# Substitutions in a minibinder against KefG

A tryptophan on a β-strand, flanked by helices and loops, marks the binding site on the glutathione-regulated potassium-efflux system ancillary protein KefG from Bacillales. A 92-residue minibinder was varied against this site. Nothing was measured: all structures and effects on binding were computed.

Target sequence: MKKTLVIEAHPHLHDGSRANLCRVEALRSHSNITVHSLYEVYPDWTIDTKDEQQLLLDHDRIVLQYPLYWYSVTPLLKKWFDDVLEYGWAYGSKGVQLQGKQFILAITAGGTLEDYQAGGSDWFSISEYTKPLQATIVRCRGTFLPSWITYDADQLTEKQLQIEAAAYVNYIQDQSLKAYKL

Starting binder sequence: MKKEFTEEELKAGLEEVKAVLKKIKKEGSIDPEVVMELFGFTKKDEKSEEVAFLFAIALQQMQNILDEYGLNGLELVVEKYLEMKEKIKEFQ

Predicted structure:
């Protein structure tokens, strides 16, 4: 079983996202999964680059779990990318430390699948909005696996949230996932 | 474990999944009743609703794969759809 790191990046996990909290609670029973809650670990936003880099090295699969904020990541997750993915470590001709690491985006959205498409009220698919992240992961020689996207997250019942969280855990542990060329 | 499907099954599956995904995109929400009606569930108990919701999630993820990978993800989507249909038979 691969070792999985879930970088959880909701700024208000415990009182602002039933879906993201439910996911974290479902993850806790799995010894091969480490949950790393950025806003809890870094309340002052001073990211320890070397500690984060060591966490990445210690795991085979990296899941970035976050809510879609203005079509993008949350602010501290963006800072994490900027601080942790150093030249000569993560990218550049000698920056090969993330080569072969698998990455999954695990996104919650308030809108529906109908909203996130041509002609919808959010105009573009979520995959179009995540292209900069995908490019970043590929630049760092990471393997980009298909994203897990939860639509309509605020409208799910408590039972539906439990079912979704279980499906999410099964998905990120699926050893058969593979990248496809773009 | 990879299941083998015939070319006829893959072609039929492709047409079916395109139609199903078009409907799911128009509905905009995960509604187990829509999935149960779409796939002809004969049982409408709580267990059937939970399975239907799981299939709705699976269908949305198939659309996500197409959005991320385009035609390069199509074979995977059709195979996952056909695997889901085999499991759905228990509820028909």
């Amino acid at each position: 079983m691969k070792k999985t790191l879930v970088i959880e990046a909701h700024p208000h996990l415990h009182d602002g996202s039933r879906a993201n909290l439910c996911r974290v609670e479902a993850l806790r029973s799995h010894s091969n999964i480490t949950v790393h809650s950025l806003y809890e670990v870094y309340p002052d936003w001073t990211i320890d680059t070397k500690d984060e880099q060591q966490l990445l090295l210690d795991h085979d699969r990296i899941v970035l779990q976050y809510p879609l904020y203005w079509y993008s990541v949350t602010p501290l997750l963006k800072k994490w990318f900027d601080d942790v993915l150093e030249y000569g470590w993560a990218y550049g001709s000698k920056g090969v430390q993330l080569q072969g690491k698998q990455f999954i985006l695990a996104i919650t959205a308030g809108g529906t699948l109908e909203d996130y498409q041509a002609g919808g009220s959010d105009w573009f698919s979520i995959s179009e909005y995540t292209k900069p992240l995908q490019a970043t992961i590929v630049r760092c020689r990471g393997t980009f696996l298909p994203s897990w996207i939860t639509y309509d997250a605020d409208q799910l019942t408590e039972k539906q949230l439990q079912i979704e969280a279980a499906a999410y855990v099964n998905y990120i542990q699926d050893q058969s996932l593979k990248a496809y060329k773009l | 474990m990879k299941k083998e499907f015939t070319e006829e099954e893959l072609k039929a599956g492709l047409e079916e999944v395109k139609a199903v995904l078009k409907k799911i995109k128009k509905e905009g929400s995960i509604d187990p009743e829509v999935v149960m009606e779409l796939f002809g569930f004969t049982k409408k108990d709580e267990k059937s609703e939970e399975v239907a919701f799981l299939f709705a999630i699976a269908l949305q993820q198939m659309q996500n794969i197409l959005d991320e990978y385009g035609l390069n993800g199509l074979e995977l989507v059709v195979e996952k759809y056909l695997e889901m249909k085999e499991k759905i038979k228990e509820f028909q």

Below, residues numbered above 100 belong to the target, and all others to the binder. Binder helix 3 supplied most of the starting interface, running from the target helix bearing Ile163, across Trp148, to the loops bearing Phe144 and Tyr180. Each mutant was made from, and compared with, the best design so far.

## 1. p.Ile24Met + p.Gln61Ile

Predicted affinity decreased with p.Ile24Met + p.Gln61Ile. In helix 1, either residue at position 24 only grazed Leu113. In helix 3, Ile61 still lay against Trp148 and reached Tyr171, but its nonpolar side chain could not reproduce the glutamine's hydrogen bond to the Ile149 backbone. That loss was a plausible cause, although the substitutions were not separated.

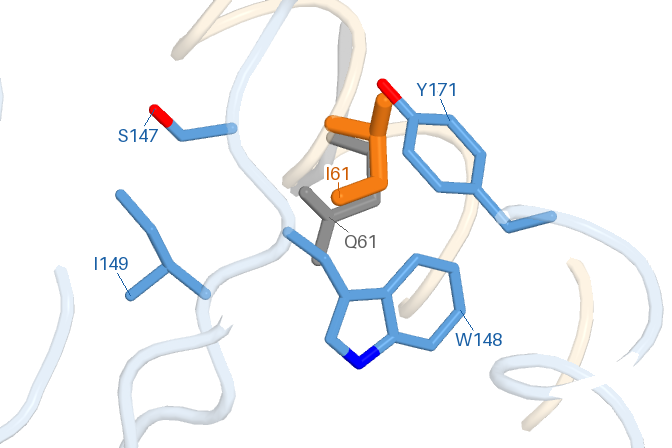
Binder p.Gln61Ile, with the old side chain in gray, the new one in orange, and target Trp148, Ile149 and Tyr171 in blue. In every panel, a dashed line is a polar contact in that particular model; the text counts only contacts that most of the models share.

## 2. p.Lys26Met + p.Leu54Ala

The pair p.Lys26Met + p.Leu54Ala was predicted to be neutral. Position 26 in helix 1 lost a marginal contact with Glu114, and shortening Leu54 in helix 3 removed most of its packing against Ile163. Neither contact appeared essential, perhaps because other binder residues also covered Ile163.

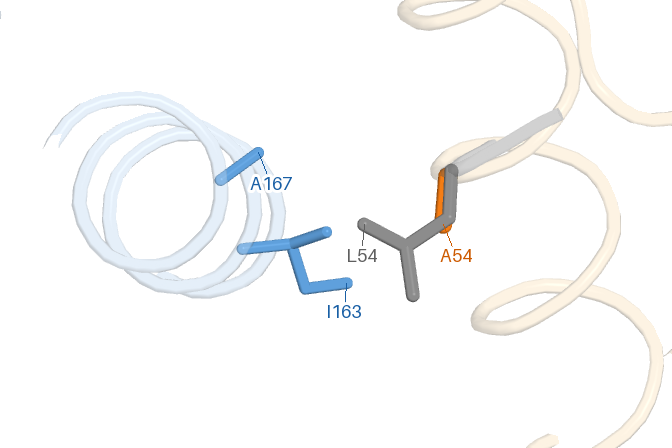
Binder p.Leu54Ala with target Ile163 and Ala167.

## 3. p.Phe53Gln

On its own, p.Phe53Gln left predicted affinity about the same. The helix 3 phenylalanine had rested against Leu156, Gln160 and Ile163. Glutamine gave up Leu156, kept the other two and hydrogen-bonded to the Gln160 backbone, which may have compensated for the missing ring.

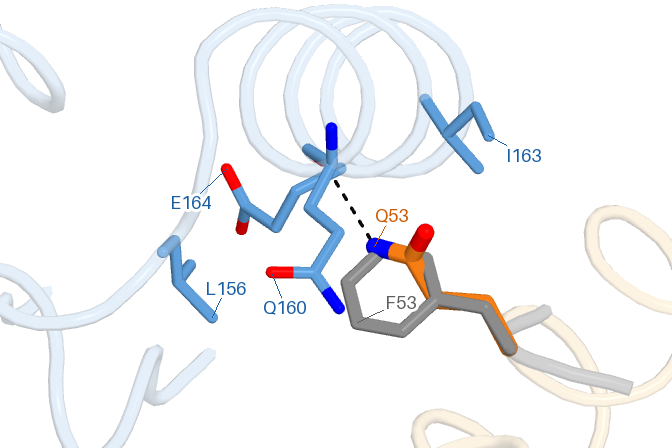
Binder p.Phe53Gln with target Leu156, Gln160 and Ile163.

## 4. p.Phe53Tyr + p.Tyr69Glu

The mutant p.Phe53Tyr + p.Tyr69Glu was predicted to bind worse. At the end of helix 3, Tyr69 had contacted Pro146, Tyr180 and Leu182 and hydrogen-bonded to the Phe144 backbone. Glu69 kept only Tyr180 and bonded to Gln134. A carboxylate probably suited this largely nonpolar patch poorly, though the loss of Leu156 contact at position 53 could have contributed.

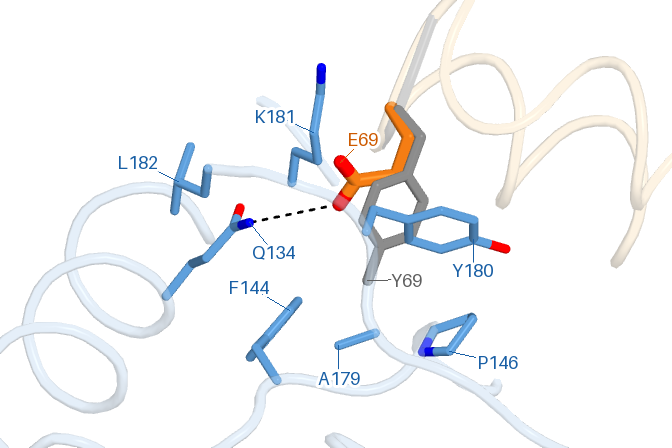
Binder p.Tyr69Glu with target Gln134, Phe144, Pro146, Tyr180 and Leu182.

## 5. p.Lys26Arg

No appreciable change in predicted affinity followed p.Lys26Arg. Arginine preserved the positive charge and, like lysine, merely brushed Glu114, consistent with a peripheral position.

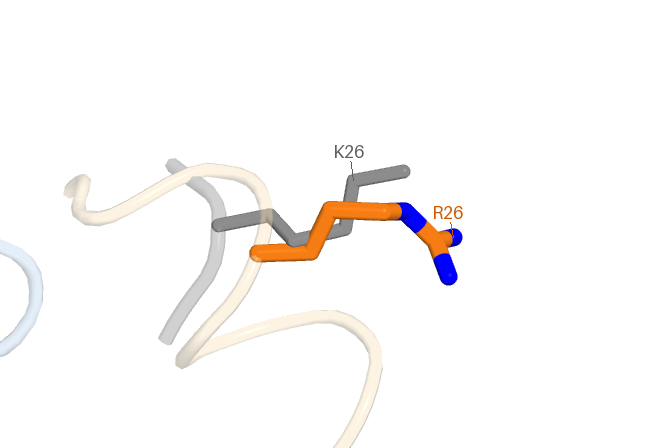
Binder p.Lys26Arg, with no target residue near enough to be drawn.

## 6. p.Asp67Glu

The substitution p.Asp67Glu was predicted to be neutral. Both acidic residues, in helix 3, lay against Ser125 and hydrogen-bonded to Ser127. That bond came from the binder's backbone, which may explain why an extra methylene was tolerated.

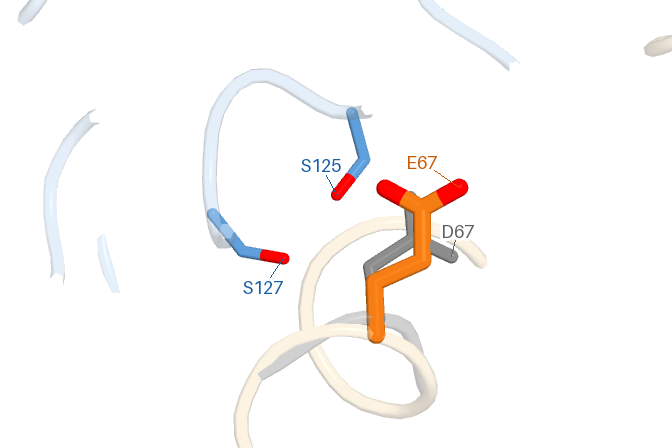
Binder p.Asp67Glu with target Ser125 and Ser127.

## 7. p.Glu33Lys + p.Tyr69His

Predicted affinity increased with p.Glu33Lys + p.Tyr69His, and this mutant replaced the starting binder as the best design so far. His69 lost the tyrosine's hydrogen bond and Leu182 contact, but set its ring against Phe144, Pro146 and Tyr180. Elsewhere, binder loop residue Ser29 gained contact with Leu113 and hydrogen bonds to Glu114, while Lys25 left Gln117.

Position 33 in helix 2 had no persistent target contact before or after. Ring packing at position 69 was therefore the more direct explanation, but a longer-range effect of the charge reversal could not be excluded.

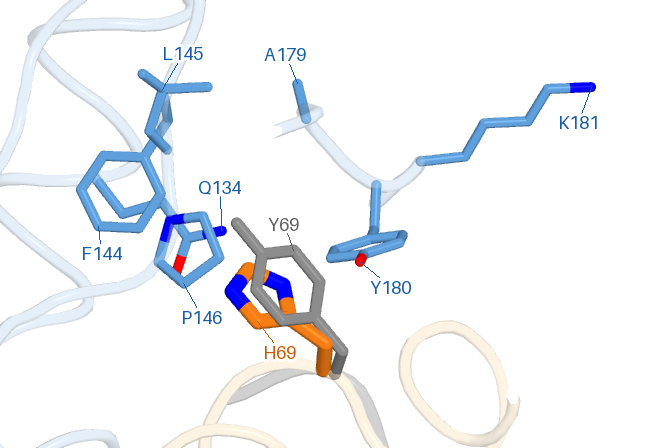
Binder p.Tyr69His with target Phe144, Pro146 and Tyr180.

## 8. p.Ser29Asn + p.Glu68Asn

Together, p.Ser29Asn + p.Glu68Asn were predicted to be deleterious. Asn29 exchanged Leu113 and Glu114 for a hydrogen bond to Asp152. In helix 3, Glu68 had bonded to both the backbone and side chain of Ser147, whereas the shorter, uncharged Asn68 bonded to Lys131. His69 also lost Phe144 and Pro146, suggesting that the glutamate helped seat this end of the helix, although either substitution could have been responsible.

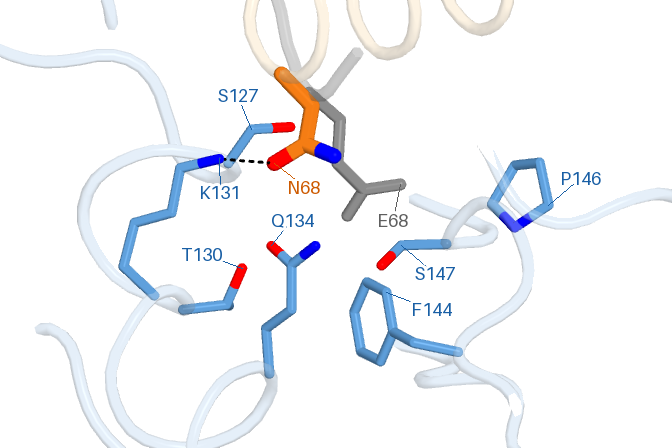
Binder p.Glu68Asn with target Ser127, Lys131, Phe144 and Ser147.

## 9. p.Ser29Pro + p.Phe53Ser

With p.Ser29Pro + p.Phe53Ser, predicted affinity decreased. Proline, which has neither a hydroxyl nor a backbone NH, made no lasting target contact. The small Ser53 retained Ile163 but lost Leu156 and Gln160, without the hydrogen bond that glutamine had supplied. Reduced contact at either position could have accounted for the result.

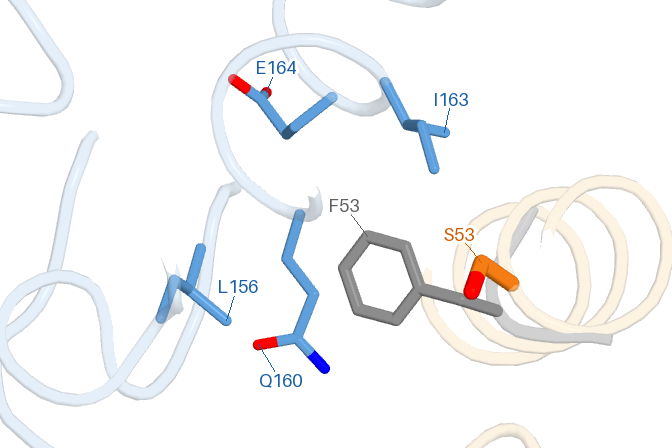
Binder p.Phe53Ser with target Leu156, Gln160 and Ile163.

## 10. p.Glu68Val

The single mutant p.Glu68Val was predicted to bind far worse. Valine kept contact with Ser127 but lost both hydrogen bonds to Ser147 and the packing against that residue and Phe144. His69 also parted from Phe144, and Ser29 lost its bonds to Glu114. This isolated the importance of Glu68, whose reach and hydrogen-bond acceptors apparently could not be replaced by a short, branched hydrocarbon.

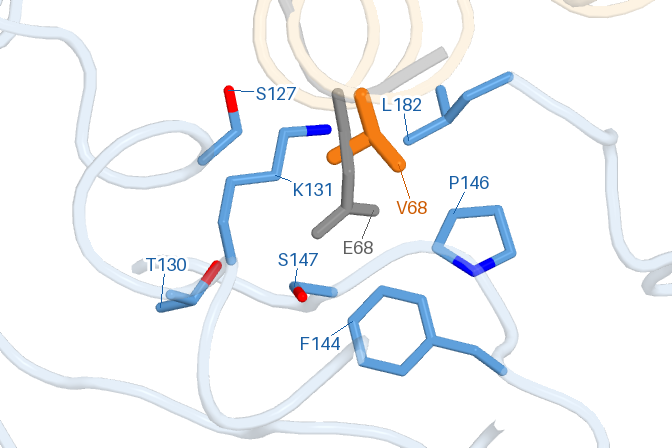
Binder p.Glu68Val with target Ser127, Phe144 and Ser147.

## 11. p.Gln61Glu + p.Asn64Thr

Combining p.Gln61Glu + p.Asn64Thr decreased predicted affinity. Glu61 stayed against Trp148 but, lacking the amide donor, traded the Ile149 backbone bond for one to Tyr171. One helical turn away, Asn64 had contacted Ile149 and hydrogen-bonded to Tyr151, whereas Thr64 touched only Ser147. The two amides probably matched this stretch of the target better, though their separate contributions were unresolved.

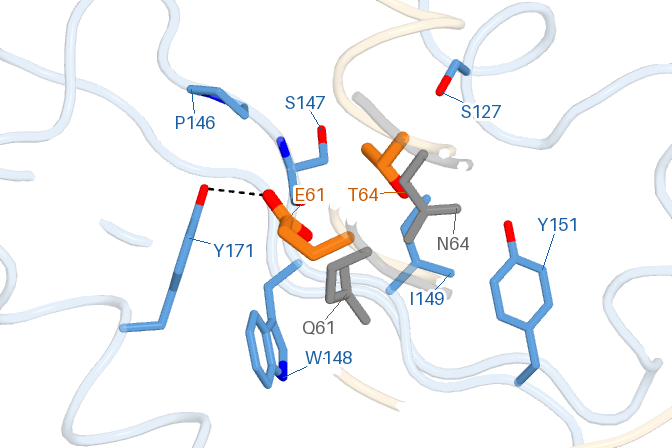
Binder p.Gln61Glu + p.Asn64Thr with target Ser147, Trp148, Ile149, Tyr151 and Tyr171.

## 12. p.Glu50Phe + p.Asp67Gln

A large decrease in predicted affinity accompanied p.Glu50Phe + p.Asp67Gln. Both helix 3 positions kept their partners: Lys159 and Ile163 for position 50, and Ser125 and Ser127 for position 67. Ser29 lost Leu113 and a bond to Glu114, but the contacts did not explain so large an effect. Removing two negative charges, one beside Lys159, may have mattered.

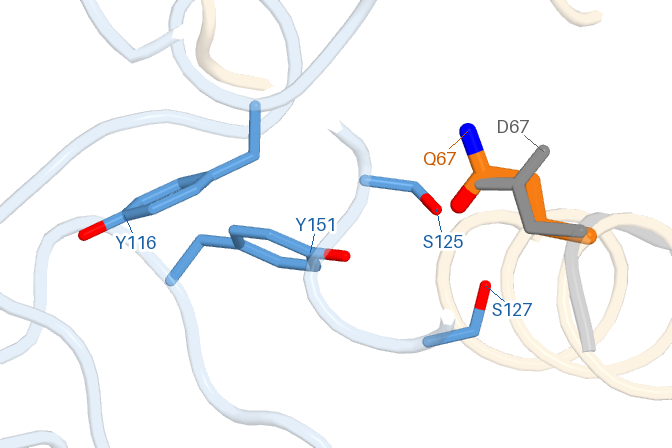
Binder p.Asp67Gln with target Ser125 and Ser127.

## 13. p.Gly73Asp

The substitution p.Gly73Asp was predicted to be strongly deleterious. Gly73 in helix 4 had only skimmed Tyr180, and aspartate found no stable partner, while the distant Ser29 lost its contacts. The local contacts offered little explanation. Possibly a charged side chain where there had been none disturbed the placement of the helices.

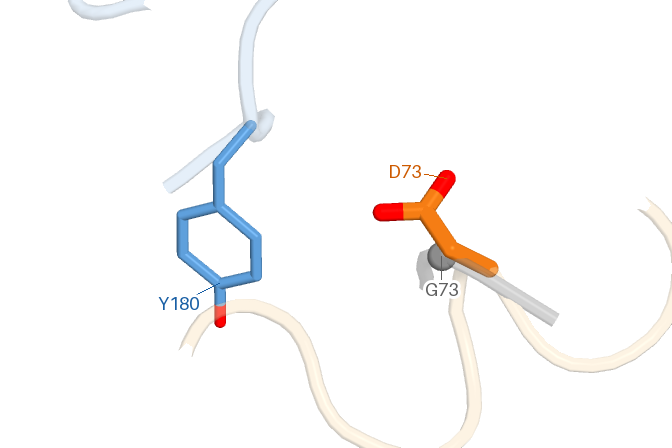
Binder p.Gly73Asp with target Tyr180.

## 14. p.Ile57Val + p.Glu68Arg

The mutant p.Ile57Val + p.Glu68Arg was predicted to bind worse. In helix 3, the smaller Val57 kept Trp148 but lost Glu164. Arg68 gave up Ser147 and Phe144, bonded to Gln134 and brought its positive charge close to Lys131. Lost hydrogen bonds and charge repulsion were likely causes, although a cost from Val57 remained possible.

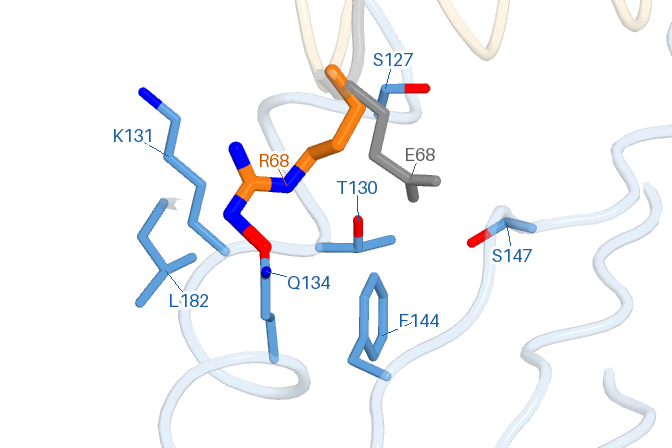
Binder p.Glu68Arg with target Ser127, Lys131, Gln134 and Ser147.

## 15. p.Leu76Phe

Predicted affinity was essentially unchanged by p.Leu76Phe. The helix 4 leucine had packed against Tyr180, which phenylalanine scarcely reached. Ser29 also lost its hydrogen bonds to Glu114, while Lys25 gained contact with Gln117 and Ile65 with Pro146. The lost interactions thus seemed either minor or replaceable.

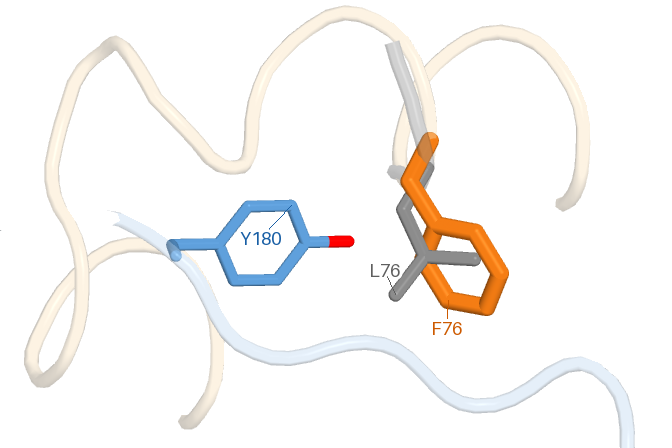
Binder p.Leu76Phe with target Tyr180.

## 16. p.His69Trp

The substitution p.His69Trp was predicted to be beneficial and was carried forward. Tryptophan kept the histidine's contacts with Phe144, Pro146 and Tyr180 and recovered Leu182, which the original tyrosine had reached. Lys25 also gained a hydrogen bond to Gln117. The larger indole probably covered the nonpolar patch more completely.

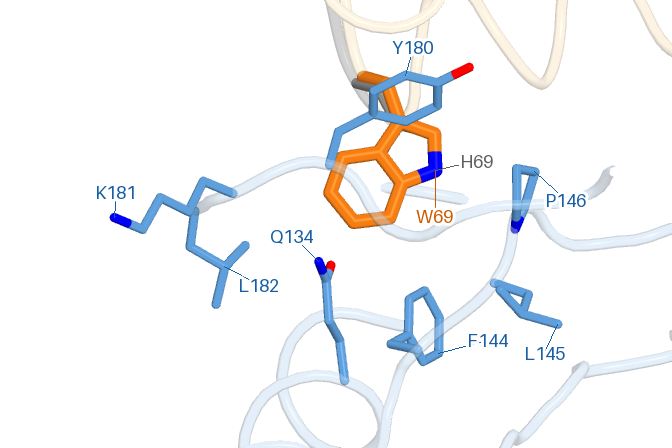
Binder p.His69Trp with target Phe144, Pro146, Tyr180 and Leu182.

## Final design

Mutant 16 was the best overall. It differed from the starting binder by p.Glu33Lys + p.Tyr69Trp and was predicted to bind far better. Its interface was modelled with confidence and included salt bridges from Glu50 to Lys159 and from Lys80 to Asp174.

Final binder sequence: MKKEFTEEELKAGLEEVKAVLKKIKKEGSIDPKVVMELFGFTKKDEKSEEVAFLFAIALQQMQNILDEWGLNGLELVVEKYLEMKEKIKEFQ

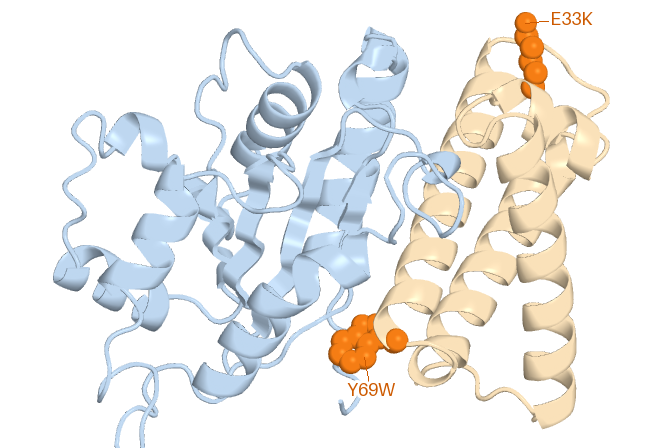
The final complex, with the target in pale blue, the binder in pale orange, and the side chains of p.Glu33Lys + p.Tyr69Trp as orange spheres.

## What KefG wants from a binder

The predictions favored a helix lying across the Trp148 strand, with two adjacent anchors at its end: glutamate at position 68, hydrogen-bonded twice to Ser147, and a large aromatic ring at position 69, covering Phe144, Pro146, Tyr180 and Leu182. Paired substitutions gave less direct support for amides at positions 61 and 64, which bonded to Ile149 and Tyr151, and for retaining the acidic residues at positions 50 and 67. The contribution of Lys33 was never isolated.

Positions 26, 54 and 76 tolerated the replacements tried, and position 53 accepted glutamine. The predictions most clearly disfavored valine at position 68 and aspartate in place of Gly73. In combination with other substitutions, they also disfavored asparagine or arginine at position 68 and glutamate at position 69.